# Design review: a helical minibinder against a bacterial tyrosine recombinase domain

## The starting design and how it sits

The starting design is a 74-residue minibinder with four helices, modelled against a bacterial Tyr recombinase domain-containing protein. Every structure and every effect on binding described here comes from computation, not from experiment.

Target sequence: MKVRAFHDNAQGVLPMNVVLTAEEARQLVGAVDPGQPFAQRDRALLVFALHTGLRVSELSGLDVRHVADRGEPRQTLHLPAELGKGGRARLIPLNDTARKCVRVLLGFNAARGFGVAPECPLFVNRFHRRLSVRDIQRLVKALREAAGLDVPATPHSLRHTFGTRLMEATNNLRVCQAVLGHARLSTTEIYTHPSRELVAASVARLAR

Starting binder sequence: MDSEEDEEARREVEEQFREISADMTPEDARTLRRLMREMKAKGILSAEENAELERLNAKYGKAVKYLLLRVLSI

In silico complex, binder last:
Amino acid sequence: MKVRAFHDNAQGVLPMNVVLTAEEARQLVGAVDPGQPFAQRDRALLVFALHTGLRVSELSGLDVRHVADRGEPRQTLHLPAELGKGGRARLIPLNDTARKCVRVLLGFNAARGFGVAPECPLFVNRFHRRLSVRDIQRLVKALREAAGLDVPATPHSLRHTFGTRLMEATNNLRVCQAVLGHARLSTTEIYTHPSRELVAASVARLAR
Amino acid sequence: MDSEEDEEARREVEEQFREISADMTPEDARTLRRLMREMKAKGILSAEENAELERLNAKYGKAVKYLLLRVLSI
């Protein structure tokens, strides 16, 4: 793989191999064929990933209850310990764009008869089952190829892109730690942790 | 789950560490390595660890913070 320059950073050239530019992200999402039966799910999955930074295993594991309450998108995704890396729970703010994706997914699932009860999977395959990690990986790869992207876009790239955008918007690694992190807070860490309001406002900056 | 993506990300992080640390004192390079280990293990740094990161970032540039962000993202 060829090394990409770290964006306009004055500290010299460093590889940023797995971060999408805004144009590359639009091209990836735009490669979803609107005529395909699962186009709405696929587009919403990509956009949701770009606005939440979830790992591919976390995306696959989401149930309706994690993102919605009685059909209404939540303000905050409560990622349970069972889904988190290292068995750790965390709170992820859902900005306007992410919440729109939830509405689209719930509508899509209902229209297809997949179910929208709290324990139903959020992302569902054509066999009425949870969309697997492998399926998500294949989807991203197919869309990268269809878009003709030079970068090796993967689900991990979507998470890196979110984190990089959040860091660029805030210059605040602590906010990034709050959203992307996977450890429970100690008493000392609680005192240094950014407020929920600051974290939510920061993620909101990434929405339109 | 260790994927091909995760292994490649770890290799890239090590490459970036080597490039960034080439200009560091041995003490500062050891500090950066320790911060990376803490970030990998916990996904969060203490107040003292964040202060050390800010010092390294001020001394050696933005690449230091972005390296930590990359570790966090794996």
């Amino acid at each position: 793989m060829k090394v990409r320059a770290f964006h306009d950073n004055a500290q010299g050239v460093l590889p940023m191999n797995v971060v999408l530019t805004a144009e590359e992200a639009r091209q990836l999402v735009g490669a979803v064929d609107p005529g395909q039966p699962f186009a709405q799910r696929d587009r919403a999955l990509l956009v949701f990933a770009l606005h939440t930074g979830l790992r591919v295993s976390e995306l696959s594991g989401l149930d309706v209850r994690h993102v919605a309450d009685r059909g209404e998108p939540r303000q905050t995704l409560h990622l349970p310990a069972e889904l988190g890396k290292g068995g750790r729970a965390r709170l992820i703010p859902l900005n306007d764009t992410a919440r729109k994706c939830v509405r689209v997914l719930l509508g899509f699932n209902a229209a297809r008869g997949f179910g929208v009860a709290p324990e139903c999977p959020l992302f569902v395959n054509r066999f009425h089952r949870r969309l697997s990690v492998r399926d998500i990986q294949r989807l991203v790869k197919a869309l990268r190829e269809a878009a003709g992207l030079d970068v090796p876009a993967t689900p991990h790239s979507l998470r890196h892109t979110f984190g990089t955008r959040l860091m660029e918007a805030t210059n605040n690694l602590r906010v990034c730690q709050a959203v992307l992190g996977h450890a429970r807070l100690s008493t000392t860490e609680i005192y240094t942790h950014p407020s929920r309001e600051l974290v939510a406002a920061s993620v909101a900056r990434l929405a339109r | 789950m260790d994927s091909e993506e995760d292994e490649e990300a770890r290799r890239e992080v090590e490459e970036q560490f080597r490039e960034i640390s080439a200009d560091m004192t041995p003490e500062d390079a050891r500090t950066l390595r320790r911060l990376m280990r803490e970030m990998k293990a916990k996904g969060i740094l203490s107040a003292e660890e964040n202060a050390e990161l800010e010092r390294l970032n001020a001394k050696y540039g933005k690449a230091v913070k972005y390296l930590l962000l990359r570790v966090l993202s794996i």

The binder's fourth helix lies across a helical face of the target. Binder Leu69 rests among target Gly163, Met167, Leu173 and Cys176, and binder Leu72 meets Cys176, Gln177 and Leu180. Beside them, binder Arg70 and Ser73 lie against target His160.

A second patch runs from the binder's second helix through a loop into its third. Here binder Leu45 and Asn50 hydrogen-bond to target Gln177, while binder Lys42, Ile44 and Ala47 face the target loop from Ala183 to Thr192. The binder's first helix touches target Asn17, Thr154 and His156.

## The second and third helices

Step 1 makes p.Lys42Thr in the binder's second helix, and predicted binding is greatly reduced. Lys42 forms a salt bridge with target Glu189 and a backbone-to-backbone hydrogen bond with target Ala183. With threonine, the binder cannot be placed reliably, so there are no new contacts to compare. Threonine is short, uncharged and less suited to a helix, so lost reach, lost charge or a disturbed backbone could each contribute. Lys42 stays.

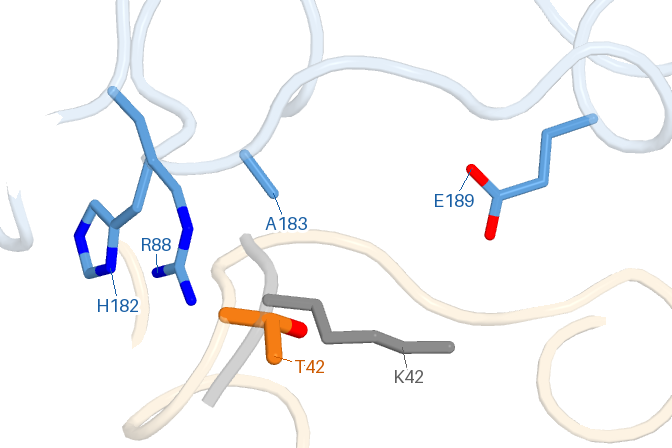
Binder p.Lys42Thr near target His182, Ala183 and Glu189, with the old side chain gray, the new one orange and target residues blue. In every panel, a dashed line is a polar contact in that particular model; only those that persist from model to model count as bonds in the text.

Step 2, p.Leu53Lys in the third helix, sharply reduces predicted binding. Binder Leu53 only grazes target Leu173, and the lysine variant has no dependable modelled position on the target. So faint a contact does not explain so large a loss. Leucine may help hold the binder's own helices together, or a charge may be unwelcome beside the target's nonpolar patch. The starting design remains the best design so far.

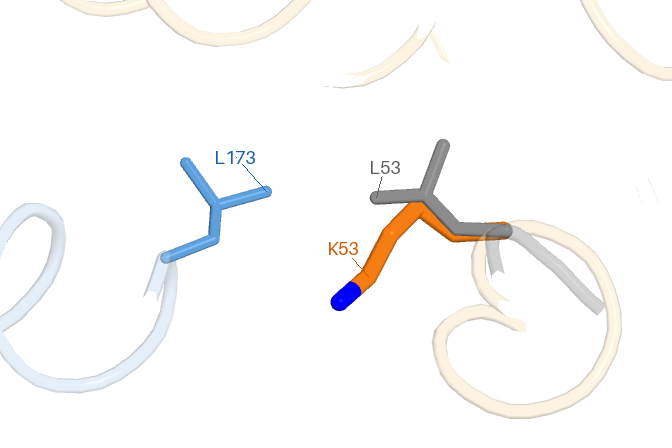
Binder p.Leu53Lys beside target Leu173.

## The end of the fourth helix

With p.Ser73Val in step 3, predicted binding is improved. Binder Ser73 makes backbone hydrogen bonds to target His156 and Arg159 and lies against His160. Valine keeps the Arg159 bond and the His160 contact but gives up the bond to His156. Elsewhere, binder Glu8 settles against target Met16, and binder Ile44 leaves target Glu189. A plausible reading is that valine's methyl groups cover the neighbouring histidine ring better than a small hydroxyl does. Val73 is carried forward.

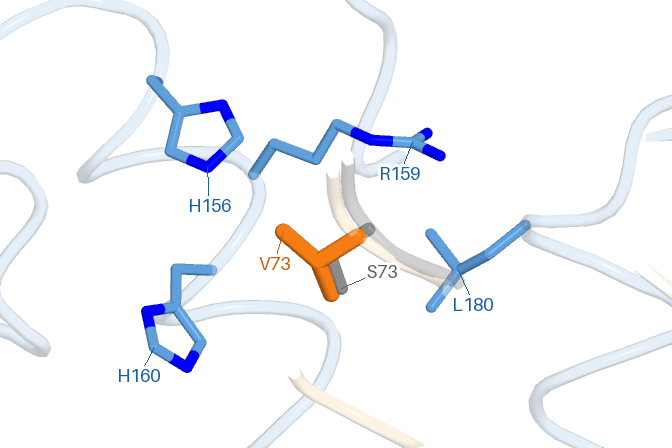
Binder p.Ser73Val among target His156, Arg159, His160 and Leu180.

## The first helix and the central loop

Step 4 introduces p.Glu12Leu in the first helix and leaves predicted binding essentially unchanged. In the best design so far, binder Glu12 only brushes target Pro15, Met16 and Asn17. Leucine sits more firmly against Asn17, but a nonpolar side chain probably gains little from a polar amide at the edge of the interface. The mutation is not kept.

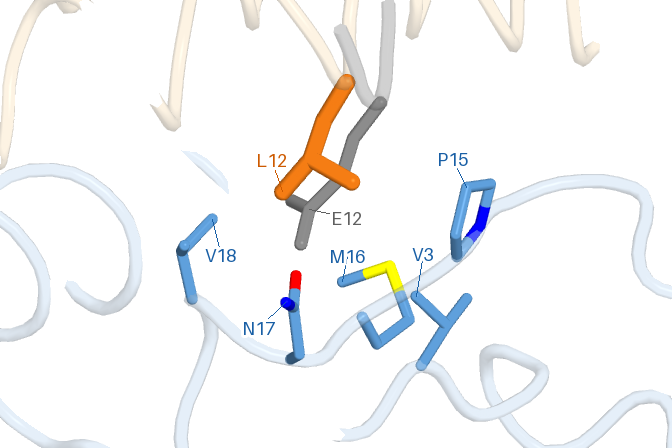
Binder p.Glu12Leu beside target Pro15, Met16 and Asn17.

Predicted binding is also about the same after step 5, p.Glu12Asp. Aspartate keeps the charge on a shorter side chain and retains only a faint touch on target Asn17, while binder Lys65 picks up a contact with target Met167. Since leucine and aspartate both serve about as well as glutamate, position 12 seems to contribute little. Glu12 stays.

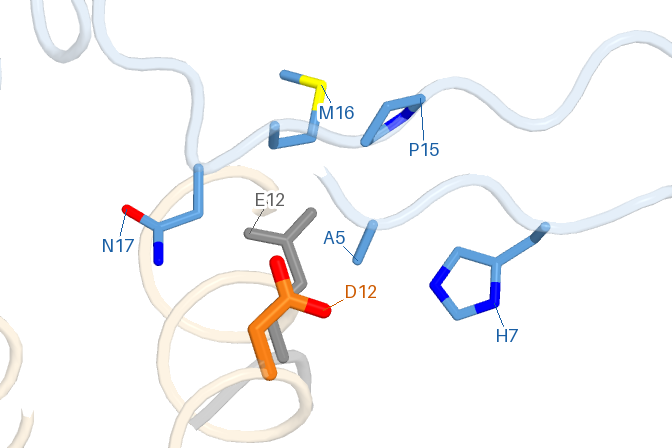
Binder p.Glu12Asp near target Pro15, Met16 and Asn17.

Step 6 makes p.Ile44Val in the loop between the second and third helices, with no real change in predicted binding. Binder Ile44 rests against target Ala183 and Leu185, whereas valine, one carbon smaller, just skims Gln177 and His193. Binder Glu8 also loses its contact with target Met16. These contacts appear to be worth little in this design, and Ile44 is retained.

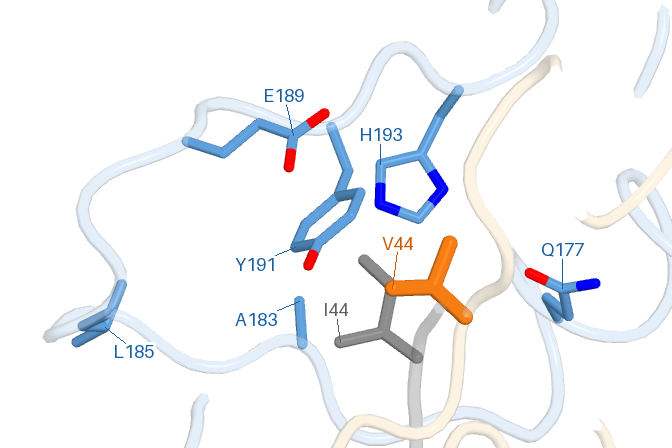
Binder p.Ile44Val among target Gln177, Ala183, Leu185 and His193.

In step 7, p.Glu4Pro near the start of the first helix improves predicted binding. Binder Glu4 has no lasting contact with the target, and proline only just reaches target Val13. Its neighbour, binder Glu5, loses a hydrogen bond to target Thr154 and a contact with His156. The contacts do not account for the gain. Proline is often comfortable in the first turn of a helix, so it may steady this end of the binder. Pro4 joins Val73 in the best design so far.

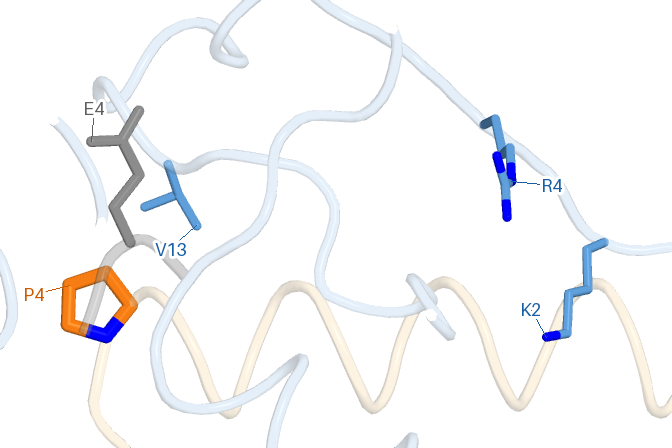
Binder p.Glu4Pro near target Lys2, Arg4 and Val13.

## The fourth helix and its flanking contacts

Step 8, p.Arg70Leu in the fourth helix, brings a large reduction in predicted binding. Binder Arg70 lies against target Asn17 and His160 and hydrogen-bonds to Asn17, spanning two segments far apart in the target's sequence. Leucine loses Asn17 and hardly reaches His160. Binder Tyr66 gains a contact with target Phe6, and binder Arg10 moves away from the like-charged target Lys85, but neither makes up the loss. The site probably needs arginine's length and hydrogen-bonding tip, and Arg70 stays.

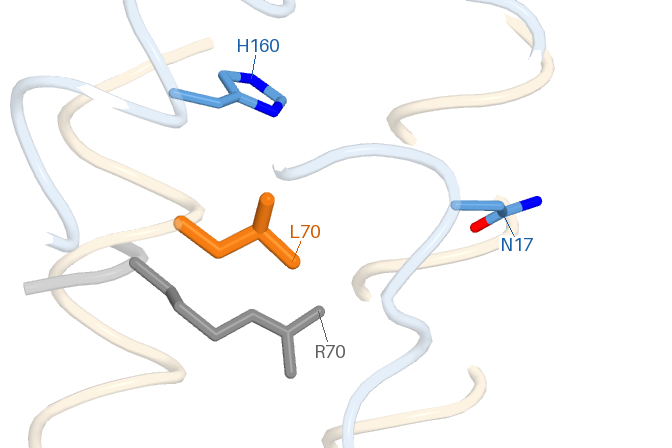
Binder p.Arg70Leu with target Asn17 and His160.

Step 9 repeats p.Ile44Val, now with Pro4 present, and predicted binding is unchanged. Here binder Ile44 touches target Ala183 and His193, while valine touches Leu185. The partners shift from model to model, which suggests a loose fit that accepts either branched side chain. The design keeps Ile44.

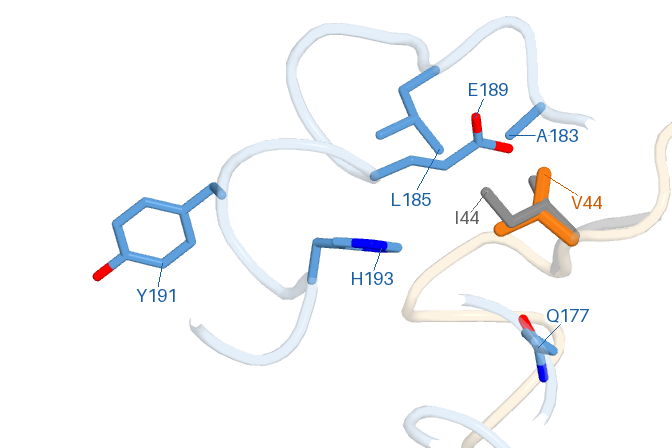
Binder p.Ile44Val near target Ala183, Leu185 and His193.

Predicted binding is heavily reduced by p.Leu69Tyr in step 10. Binder Leu69 fills a largely nonpolar hollow formed by target Gly163, Met167, Leu173 and Cys176. With tyrosine, no trustworthy arrangement of the complex emerges. Glycine's lack of a side chain leaves room for leucine, but a long, rigid ring tipped with a hydroxyl probably overfills the space. Leu69 is retained.

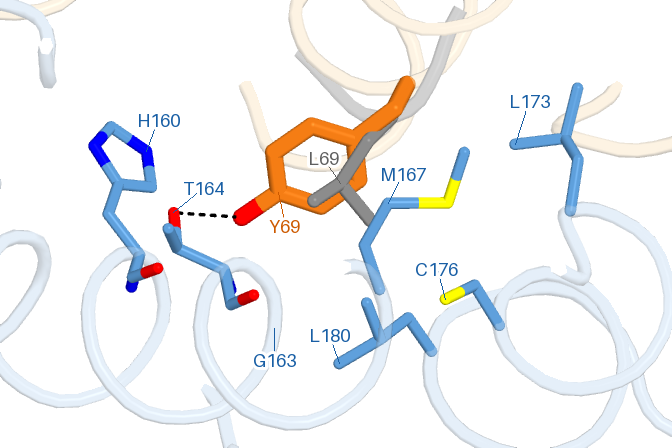
Binder p.Leu69Tyr among target Gly163, Met167, Leu173 and Cys176.

Step 11 restores the original serine with p.Val73Ser, and predicted binding is reduced. In this background, binder Val73 lies against target His156, Arg159 and His160. Serine keeps the backbone bond to Arg159, but packs against His160 alone. Binder Ile74 also loses a backbone hydrogen bond to target Lys85, and binder Ile44 moves from target Ala183 and His193 to Leu185. The result agrees with step 3 and supports the inference that valine fills this site better. Val73 stays.

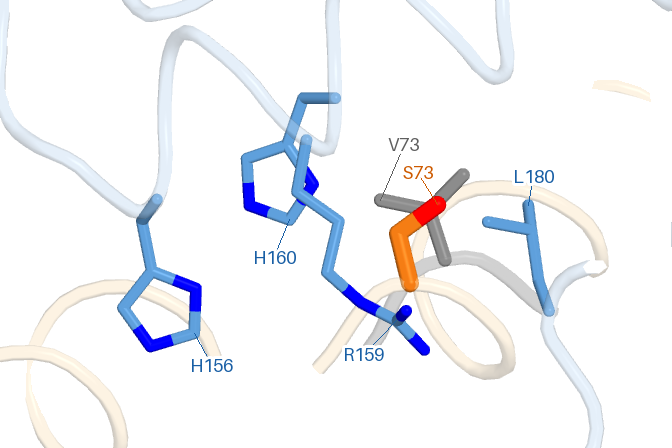
Binder p.Val73Ser among target His156, Arg159 and His160.

## The central loop and the outer edges

Step 12 combines p.Pro4Glu with p.Lys42Thr, and predicted binding is greatly reduced. Binder Glu4 gives up proline's light touch on target Val13, while binder Glu5 regains its bond to target Thr154 and binder Ile44 gains a contact with target Leu185. Binder Thr42 keeps the backbone bond to target Ala183 that lysine makes.

Both substitutions are the less favorable choice when tested singly, in steps 1 and 7, so their shares here cannot be separated. Lys42 shows no salt bridge in the design being compared, which suggests that its value goes beyond pairing with target Glu189. Neither mutation is kept.

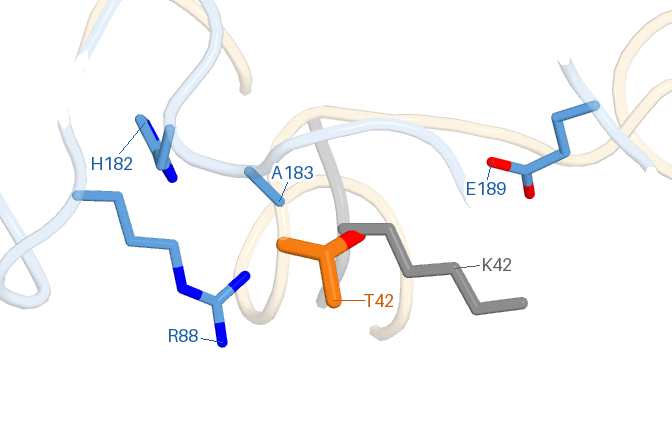
Binder p.Lys42Thr near target His182, Ala183 and Glu189.

Step 13 pairs p.Ser46Thr in the loop with p.Ala47Asp at the start of the third helix, and predicted binding is improved. Binder Ser46 has no persistent target contact, whereas threonine lies against target Leu185 and Glu189. Binder Ala47 touches only target Thr192. Aspartate forms a salt bridge with target Arg174, hydrogen-bonds to both the side chain and the backbone of Thr192, and makes a backbone-to-backbone bond with Ile190. It also nestles against Ile190, Tyr191 and Thr192.

Nearby, binder Lys42 gains a contact with target Leu185, and binder Ile44 gains Gln177 while leaving His193. Binder Glu38 comes close to target Glu189, a possible repulsion. A short acidic side chain is well suited to an arginine and a loop offering hydrogen-bond donors, but neither mutation is tested alone, so the gain belongs to the pair. Both enter the best design so far.

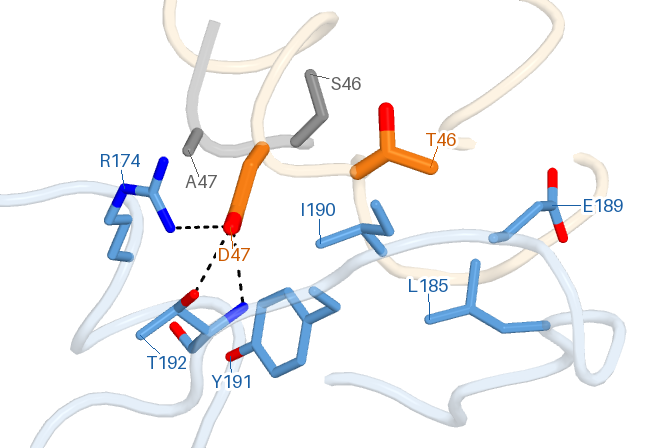
Binder p.Ser46Thr and p.Ala47Asp with target Arg174, Leu185, Glu189, Ile190, Tyr191 and Thr192.

Step 14 tries p.Ile44Val beside these new neighbours, and predicted binding holds level. Binder Ile44 lies against target Gln177, Leu185 and Tyr191. Valine keeps these contacts and adds Ala183, while binder Lys42 gains a contact with target Glu189. Even in this fuller patch, isoleucine's extra carbon seems to make no difference. Ile44 stays.

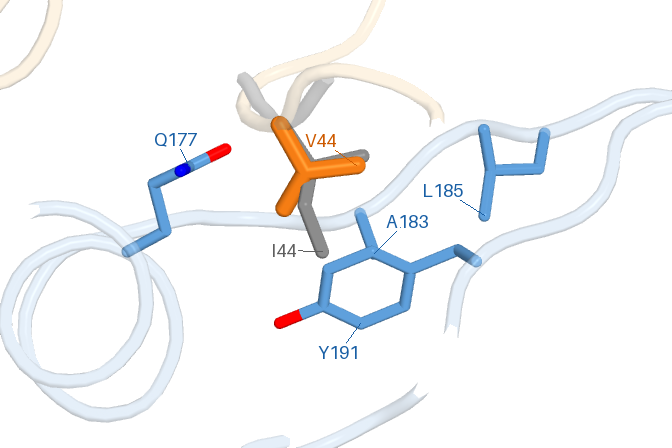
Binder p.Ile44Val among target Gln177, Ala183, Leu185 and Tyr191.

Together, p.Gln16Phe and p.Leu53Val in step 15 leave predicted binding about unchanged. In the first helix, binder Gln16 only skirts target Pro15, while phenylalanine rests against target Leu14. Binder Val53, like leucine, makes glancing contact with target Leu173. Elsewhere, binder Leu68 replaces Leu69 against target Leu173 and binder Glu5 meets target Thr154, while binder Glu12 and Ile74 lose their links to target Asn17 and Lys85.

The two mutations could be neutral or could offset each other. Set beside step 2, the result suggests that position 53 accepts a smaller nonpolar residue far more readily than lysine. Neither mutation is carried forward.

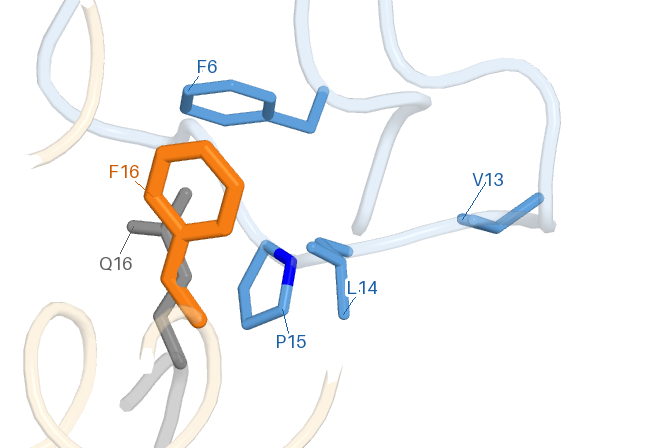
Binder p.Gln16Phe near target Val13, Leu14 and Pro15.

## The resulting design

The best design overall is the one from step 13, carrying p.Glu4Pro, p.Ser46Thr, p.Ala47Asp and p.Ser73Val. Its predicted binding is greatly improved over the start, and its interface is modelled with confidence.

Final binder sequence: MDSPEDEEARREVEEQFREISADMTPEDARTLRRLMREMKAKGILTDEENAELERLNAKYGKAVKYLLLRVLVI

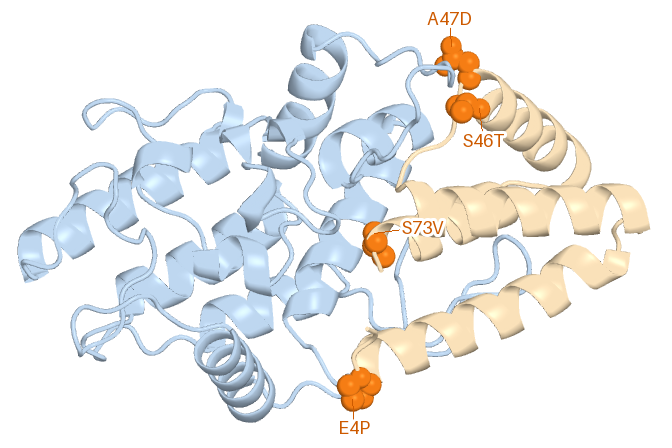
The whole final complex, with the target pale blue, the binder pale orange and the side chains that differ from the start shown as orange spheres.

## What this target wants

On the target's helical face, the predictions favor closely fitted aliphatic side chains. These are binder Leu69 in the hollow by target Gly163 and Met167, and binder Val73 against target His160. Binder Arg70 supplies a long polar side chain alongside them. Binder Leu72, Leu45 and Asn50 maintain their contacts with target Gln177 in the final design, though none is varied.

At the target loop, the predictions favor lysine at binder position 42 and the pairing of Thr46 with Asp47, whose carboxylate meets target Arg174 and Thr192. Position 44 takes isoleucine or valine, and position 53 appears to need a nonpolar residue. In the first helix, proline is favored at position 4, while the substitutions at position 12 make little difference.

The predictions argue against tyrosine at binder position 69, leucine at 70, serine at 73, threonine at 42 and lysine at 53. The last of these is a reminder that a residue with almost no target contact may still be costly to change.